# Side-chain requirements of a minibinder against a DUF3168 domain-containing protein

A leucine on a strand of the target, a DUF3168 domain-containing protein, marked the place where both helices of a 63-residue minibinder met its surface.

Target sequence: MTRDPITFLVPYLRGCLAELPHGAVVGDMTGREPGDITVYLAHSGGYRAIRSRLDRADVEYEVYAPDREAAAGLAYRVRELLLEDLPGRDAAGVLVLDVADVDSPKYLPDSTSREHCYGGEVAVSYIEE

Starting binder sequence: NDDELLRIYLESVIANKISSHERFLAEHAEGGGEIKKYVKYKTKLFDGPMSRLLSIYHKLFIQ

Here is the predicted structure of the unmutated complex.
């Protein structure tokens, strides 16, 4: 019934961002090394909006890249894909009806690893086929 | 029932996209140098997400 949004968002973004290294788009940071170009997606919340039909999931995205400009550019591209390309698409047996901007990309530097990270958040409304 | 609620929801999503599109067009229609952006934006919206959402609506609630 309820479907983890990562199971359809990761394959969708991998297809859209095919120019990235294989495995760059992930729902799990296990095995990642500092310096790897990464688009990380995390299910951060949500609720069932219509009991038997409609789910809403909050999804955070975090983008890591070798420099700040590359991280920003990729983060805004991810945001554009989610907001403007994804609505109305069938992704892995799920119909996405709407995507709302929750938090626009912001700079999230990691002082420990010194990586450049931009993160944001969207809300995805979807039904299972 | 749940199907009626879904229909109303999807109608509101479509209506909001139409309203946002109309607001964008109104804001940019007065700029003569903006006409190229206006045509591109309108075409992209109706050839993309809006077309797909209308198709979903038709499949779920018209047939």
């Amino acid at each position: 019934m309820t479907r983890d949004p990562i199971t359809f968002l990761v394959p969708y973004l991998r297809g859209c961002l095919a120019e990235l290294p294989h495995g760059a788009v992930v729902g799990d940071m296990t095995g990642r090394e500092p310096g790897d170009i990464t688009v990380y997606l995390a299910h951060s919340g949500g609720y069932r909006a219509i009991r038997s039909r409609l789910d809403r999931a909050d999804v955070e995205y975090e983008v890591y890249a070798p420099d700040r400009e590359a991280a920003a550019g990729l983060a805004y591209r991810v945001r554009e894909l989610l907001l403007e390309d994804l609505p109305g698409r069938d992704a892995a047996g799920v119909l996405v009806l709407d995507v709302a901007d929750v938090d626009s990309p912001k700079y999230l530097p990691d002082s420990t690893s010194r990586e450049h990270c931009y993160g944001g958040e969207v809300a995805v409304s979807y039904i299972e086929e | 029932n749940d199907d009626e609620l879904l229909r109303i929801y999807l109608e509101s999503v479509i209506a909001n996209k139409i309203s946002s599109h109309e607001r964008f067009l109104a804001e940019h229609a007065e700029g003569g140098g903006e006409i190229k952006k206006y045509v591109k934006y309108k075409t992209k919206l109706f050839d993309g997400p809006m077309s797909r959402l209308l198709s979903i609506y038709h499949k779920l609630f018209i047939q």

All structures were predicted, and all changes in binding came from a computational assessment of those structures, with nothing measured.

That leucine, target Leu97, lay against binder Tyr9 from the first helix and Leu53 and Ile56 from the second. Near the binder's N-terminus, Asp2, Leu5 and Leu6 gathered around target Ile50, and Asp3 formed a salt bridge with target Arg53. Each variant was made from the best design so far, called the reference, and compared with it.

## The helices around target Ile50 and Leu97

The predicted binding outcome for Leu5Lys, compared with the starting design, was a wash. In the first helix, binder Leu5 had rested against target Ile50, and lysine did the same, although neighbouring Leu6 lost its contact with target Arg53. The hydrocarbon stem of lysine could probably stand in for leucine here. The edit was not kept.

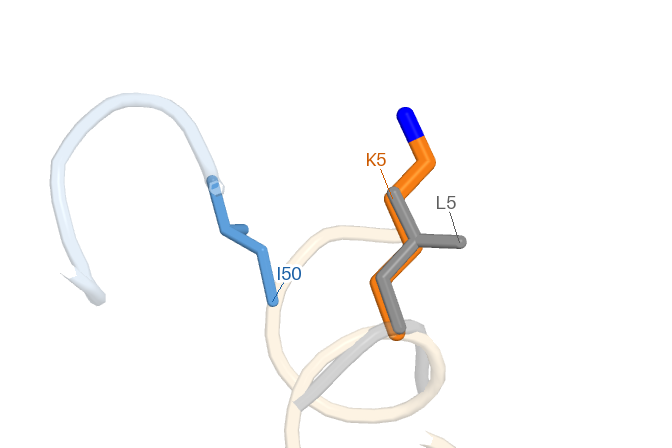
Leu5Lys beside target Ile50, with the old side chain in gray, the new one in orange and the target in blue. In every panel, a dashed line is a polar contact in that particular model; some don't hold up in repeat predictions, and the text doesn't count them.

Given Leu53Tyr, the binder was expected to bind the target less well. Leu53, in its second helix, had fitted against target Gly88 and Leu97, whereas the tyrosine variant could not be placed reliably. Glycine lets a partner approach the backbone closely, and a longer ring with a polar tip may have been too much for that space. Leucine stayed.

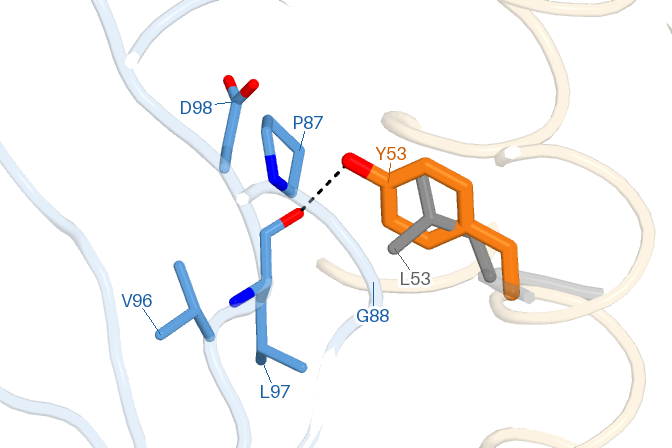
Leu53Tyr with target Pro87, Gly88, Val96, Leu97 and Asp98.

Variant Gly48Ala, assessed against the target, showed a large loss in predicted affinity. Binder Gly48, in the second helix, had no consistent target contact, and the alanine variant had no dependable binding position. The contacts did not explain the loss, though the added methyl group might have crowded the binder's own fold. Glycine was retained.

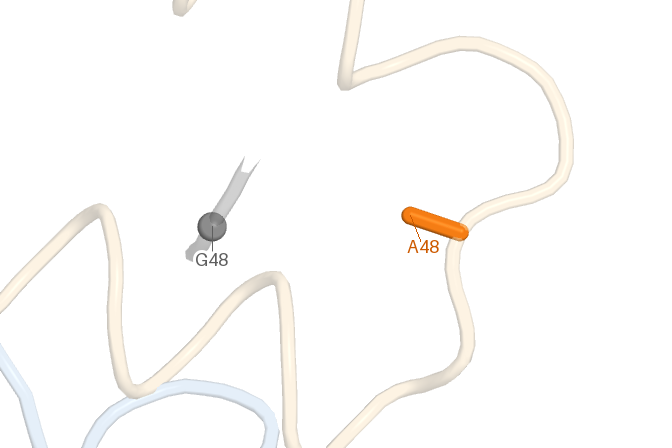
Gly48Ala, with the variant laid onto the earlier design's pose and no target residue near enough to draw.

Relative to the reference, the computed outcome for Leu6Pro was a large loss of binding. Binder Leu6 had nestled among target Ile50, Arg53 and Ile127, and with proline the arrangement of the complex became uncertain. Proline lacks the backbone amide hydrogen used in helical bonding, so it probably distorted the first helix as well as removing a hydrophobic anchor. The edit was dropped.

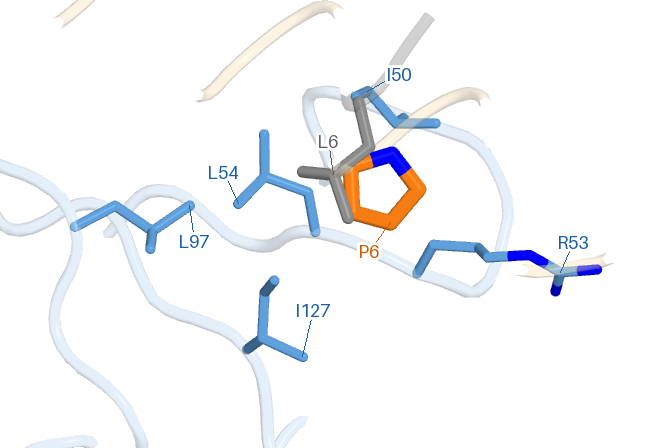
Leu6Pro with target Ile50, Arg53, Leu54, Leu97 and Ile127.

With Leu60Val, the binder was predicted to hold the target more weakly. Leu60, near the end of the binder's second helix, had only grazed target Ile127, yet the valine variant had no trustworthy placement. So light a contact explained little, and valine's shorter reach or lower preference for helices may have contributed. The reference was unchanged.

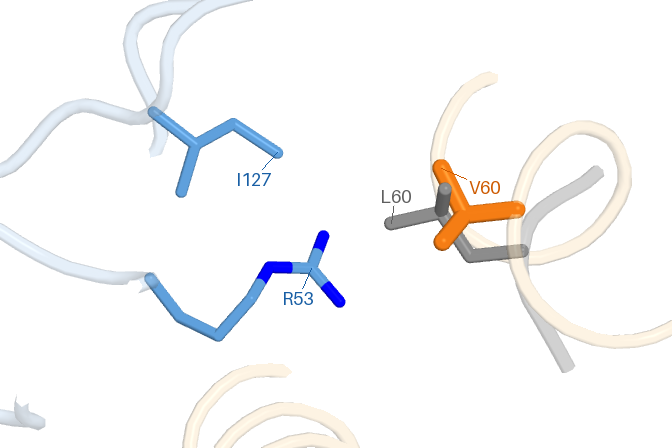
Leu60Val with target Arg53 and Ile127.

Variant Lys17Met showed essentially no change in modelled affinity. Binder Lys17, in the first helix, had just brushed target Pro87 and Asp98. Methionine made no lasting contact, and binder Leu6 again parted from target Arg53. The lysine apparently contributed little in this design, and the edit was not adopted.

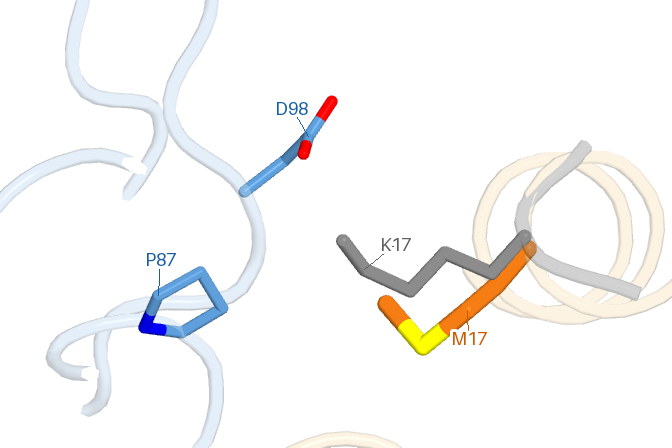
Lys17Met with target Pro87 and Asp98.

For Tyr9Phe, the predicted outcome against the reference was a large gain in binding. Binder Tyr9 had lain against target Leu54 and Leu97 while hydrogen bonding to Ser125. Phenylalanine kept both leucine contacts and touched Ser125 without that bond. In the second helix, binder Tyr41 gained packing and a hydrogen bond with target Glu80, and binder Lys42 gained a salt bridge to the same glutamate.

Burying a hydroxyl costs its interactions with water, and the bond to the serine may not have repaid that cost among the leucines. The distant new contacts suggested that the binder also seated differently. This variant became the reference.

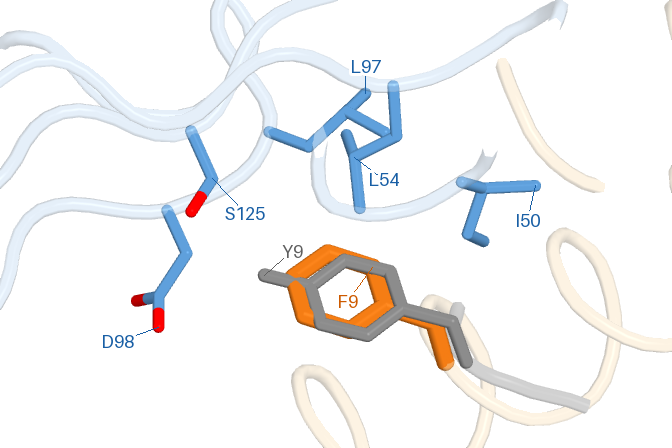
Tyr9Phe with target Ile50, Leu54, Leu97, Asp98 and Ser125.

## Along the first helix

Once given Phe24Leu, the binder was expected to bind far worse. Neither side chain at this first-helix position touched the target consistently, but binder Tyr41 and Lys42 lost their links to target Glu80. The phenylalanine may have supported the packing between the helices, positioning the interface from behind. It was left in place.

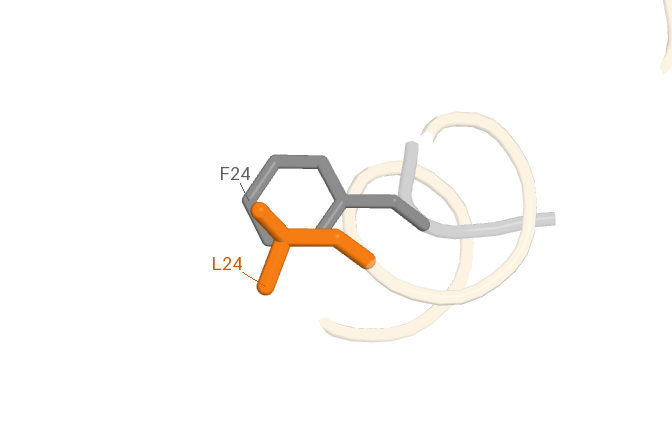
Phe24Leu, with the old binder laid onto the new pose and no target residue near enough to draw.

Variant Lys17Gln suffered a large loss in computed affinity. In this reference, binder Lys17 leaned on target Pro87. Glutamine found no steady partner, binder Tyr41 lost target Glu80, and binder Leu6 lost target Arg53. Methionine had been tolerated here before Tyr9Phe, so either the lysine mattered more in the newer interface or its long hydrocarbon portion was better mimicked by methionine. The edit was rejected.

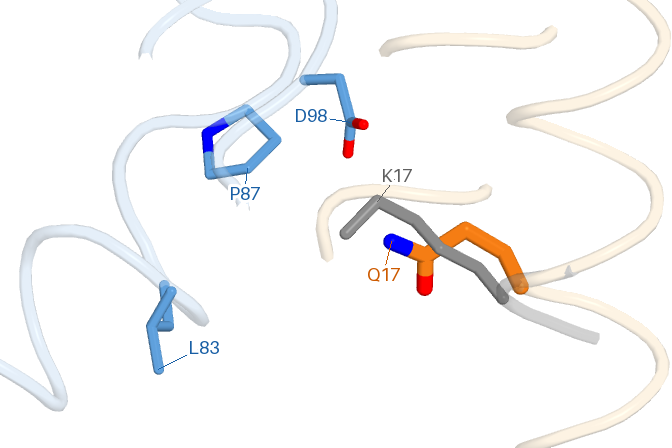
Lys17Gln with target Leu83, Pro87 and Asp98.

The modelled result of Asp2Glu was much weaker binding than that of the reference. Binder Asp2 had touched target Ile50 and hydrogen bonded to Ser52 in the adjoining loop. Glutamate kept the first contact but traded the bond for a salt bridge with target Arg51. Binder Lys42 and Leu45 also lost target Glu80, and binder Leu6 lost target Arg53. The extra methylene seemingly favored a new partner at the expense of the wider fit, and aspartate remained.

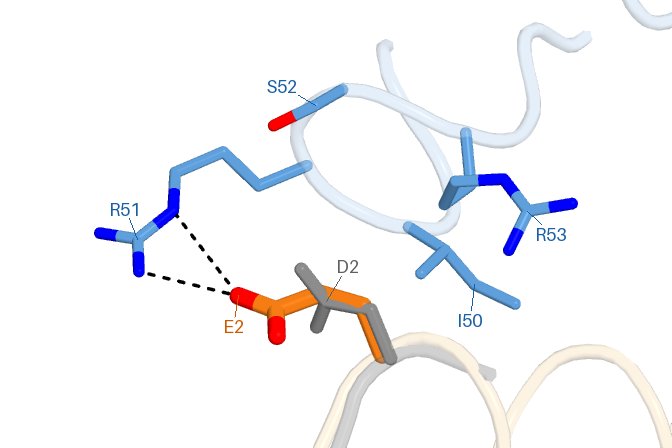
Asp2Glu with target Ile50, Arg51, Ser52 and Arg53.

## The target's acidic helix and neighbouring strands

A binder carrying Arg52Glu was predicted to bind far more weakly. In its second helix, Arg52 had hydrogen bonded to the backbone of target Asp85 and Pro87 and lain along Gly88 and Arg89. The nearby positive charge of target Arg89 might have suited glutamate, but no reliable complex emerged. Glutamate cannot donate hydrogen bonds to backbone carbonyls, which probably mattered more than relieving the repulsion. Arginine was kept.

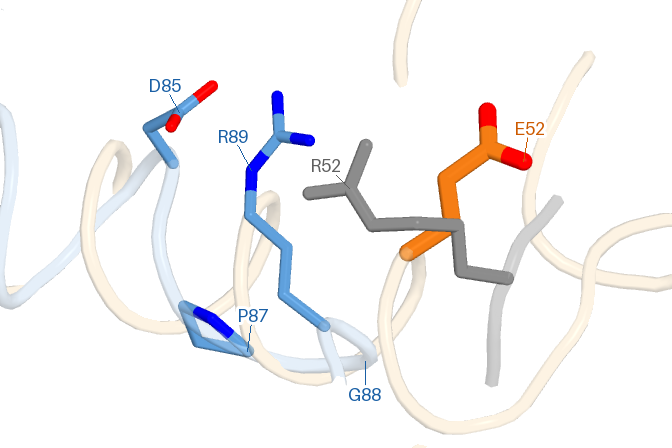
Arg52Glu, with the variant laid onto the earlier design's pose, beside target Asp85, Pro87, Gly88 and Arg89.

Variant Lys42Tyr showed a steep fall in predicted affinity. Binder Lys42 had formed salt bridges with Glu80 and Glu84 on the target helix, whereas tyrosine made no persistent contact. Binder Tyr41 also let go of target Glu80, as did binder Lys17 of target Pro87. A neutral ring apparently could not replace a flexible positive side chain on this acidic surface, and the edit was discarded.

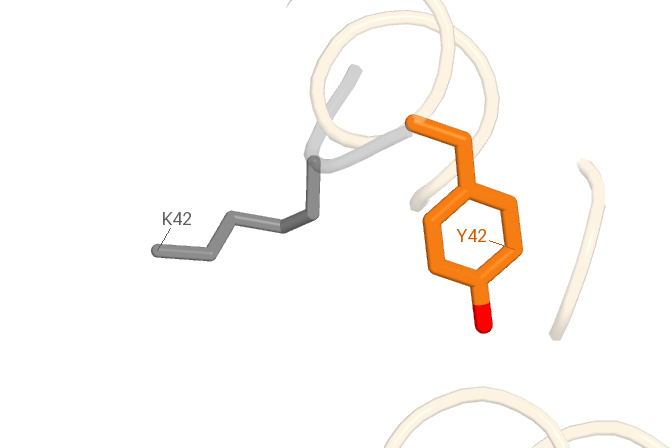
Lys42Tyr, with the old binder laid onto the new pose and no target residue within drawing range.

The computed binding outcome for Leu45Phe, set against the reference, was a large loss. Binder Leu45, in the second helix, had rested on target Glu80 and Glu84. Phenylalanine held neither, and binder Lys17 and Tyr41 again lost their partners. The bulkier ring may have kept the binder and target helices apart. The reference stood.

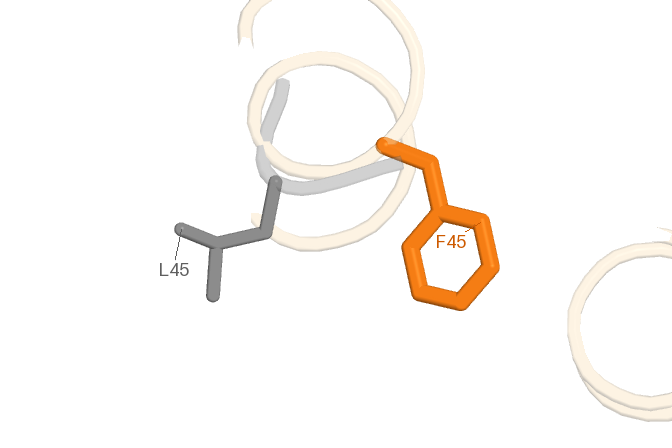
Leu45Phe, with the old binder laid onto the new pose and no target residue close enough to show.

With Val13Lys, the binder was expected to bind much less well. Binder Val13, in the first helix, had sat against target Asp98, and lysine added a salt bridge to that contact. Another formed between binder Lys59 and target Glu129, but binder Lys17 lost target Pro87 and binder Tyr41 lost target Glu80. As with Asp2Glu, new charge pairs seemed to come at the cost of the overall seating. Valine stayed.

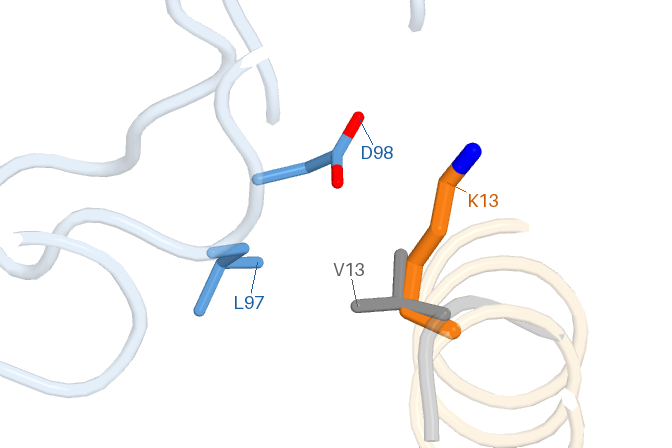
Val13Lys with target Leu97 and Asp98.

Variant Phe9Leu gave a large drop in modelled affinity. Binder Phe9 had covered target Leu54, Leu97 and Ser125, while the leucine variant could not be positioned with confidence. Both tyrosine and phenylalanine had settled here, suggesting that the patch needed the breadth of an aromatic ring as well as hydrophobicity. Phenylalanine was retained.

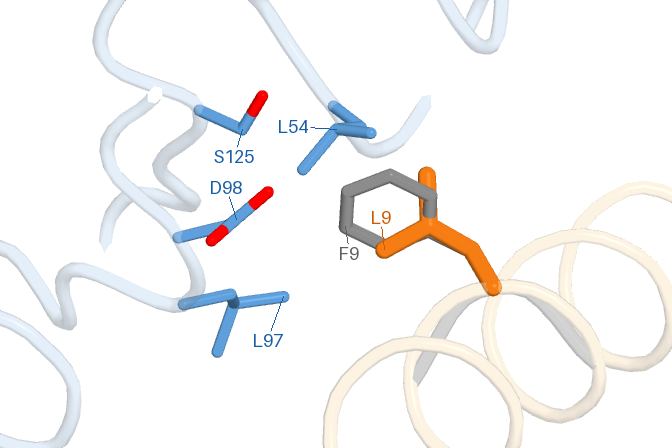
Phe9Leu with target Leu54, Leu97, Asp98 and Ser125.

The predicted outcome for Pro49Lys was a gain in binding over the reference. Binder Pro49, in the second helix, had touched target Asp85 and Pro87. Lysine lay along Pro87 and Glu84 and formed a salt bridge with the latter. Binder Arg52 gained a hydrogen bond to the backbone of target Glu84, and binder Lys17 exchanged target Pro87 for a salt bridge with Asp98. Meanwhile, binder Lys42 lost its bridge to target Glu84, and binder Leu6 lost target Arg53.

The positive charge plausibly suited the acidic helix, and removing proline may also have steadied the binder's own helix. This variant became the reference.

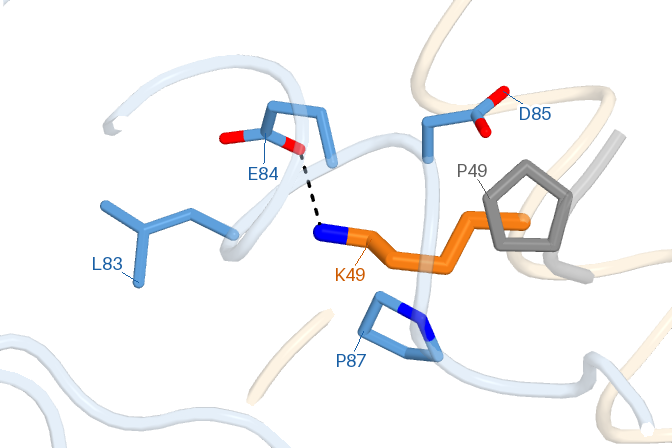
Pro49Lys with target Leu83, Glu84, Asp85 and Pro87.

Given Tyr41His, the binder was expected to bind about as well as before. Like the tyrosine, binder His41 lay against target Glu80 and hydrogen bonded to it, so either polar ring appeared able to serve. The edit was not carried forward.

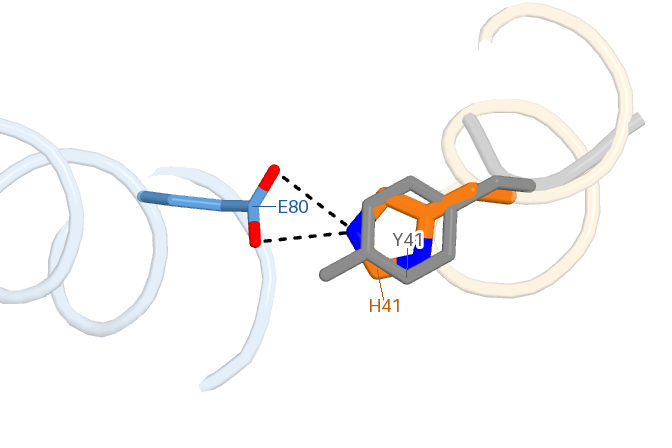
Tyr41His with target Glu80.

## The whole interface

The best design overall combined Tyr9Phe and Pro49Lys. It was predicted to bind far better than the starting design, and its interface was modelled with confidence.

Final binder sequence: NDDELLRIFLESVIANKISSHERFLAEHAEGGGEIKKYVKYKTKLFDGKMSRLLSIYHKLFIQ

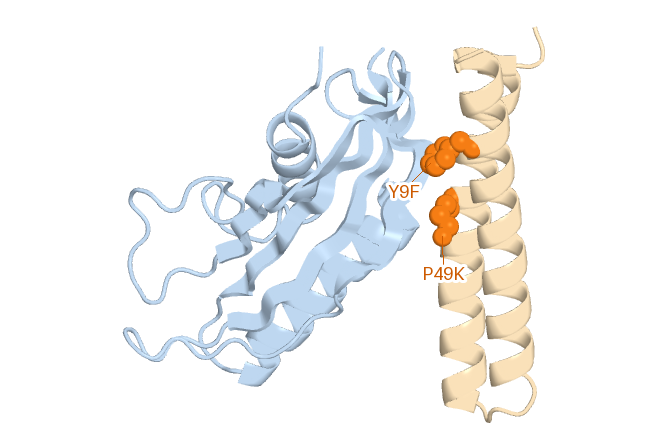
The final complex, with the target in pale blue, the binder in pale orange and the side chains changed by Tyr9Phe and Pro49Lys as orange spheres.

Over the target's strands, the predictions favored closely fitted nonpolar binder residues: phenylalanine at position 9 against target Leu54 and Leu97, leucine at 6 against Ile50 and Ile127, and leucine at 53 against Gly88 and Leu97. Facing target Glu80 and Glu84, they favored lysines at binder positions 42 and 49, leucine at 45 and a hydrogen-bonding ring at 41. They also preferred binder Arg52 for bonding to the target backbone, the short Asp2 for target Ser52, and Val13 and Lys17 near target Asp98.

The predictions disfavored proline at binder position 6, aromatic replacements at 42, 45 and 53, and new salt bridges gained at the expense of existing contacts. They also favored leaving binder Phe24, Gly48 and Leu60 alone, although these made little or no contact with the target.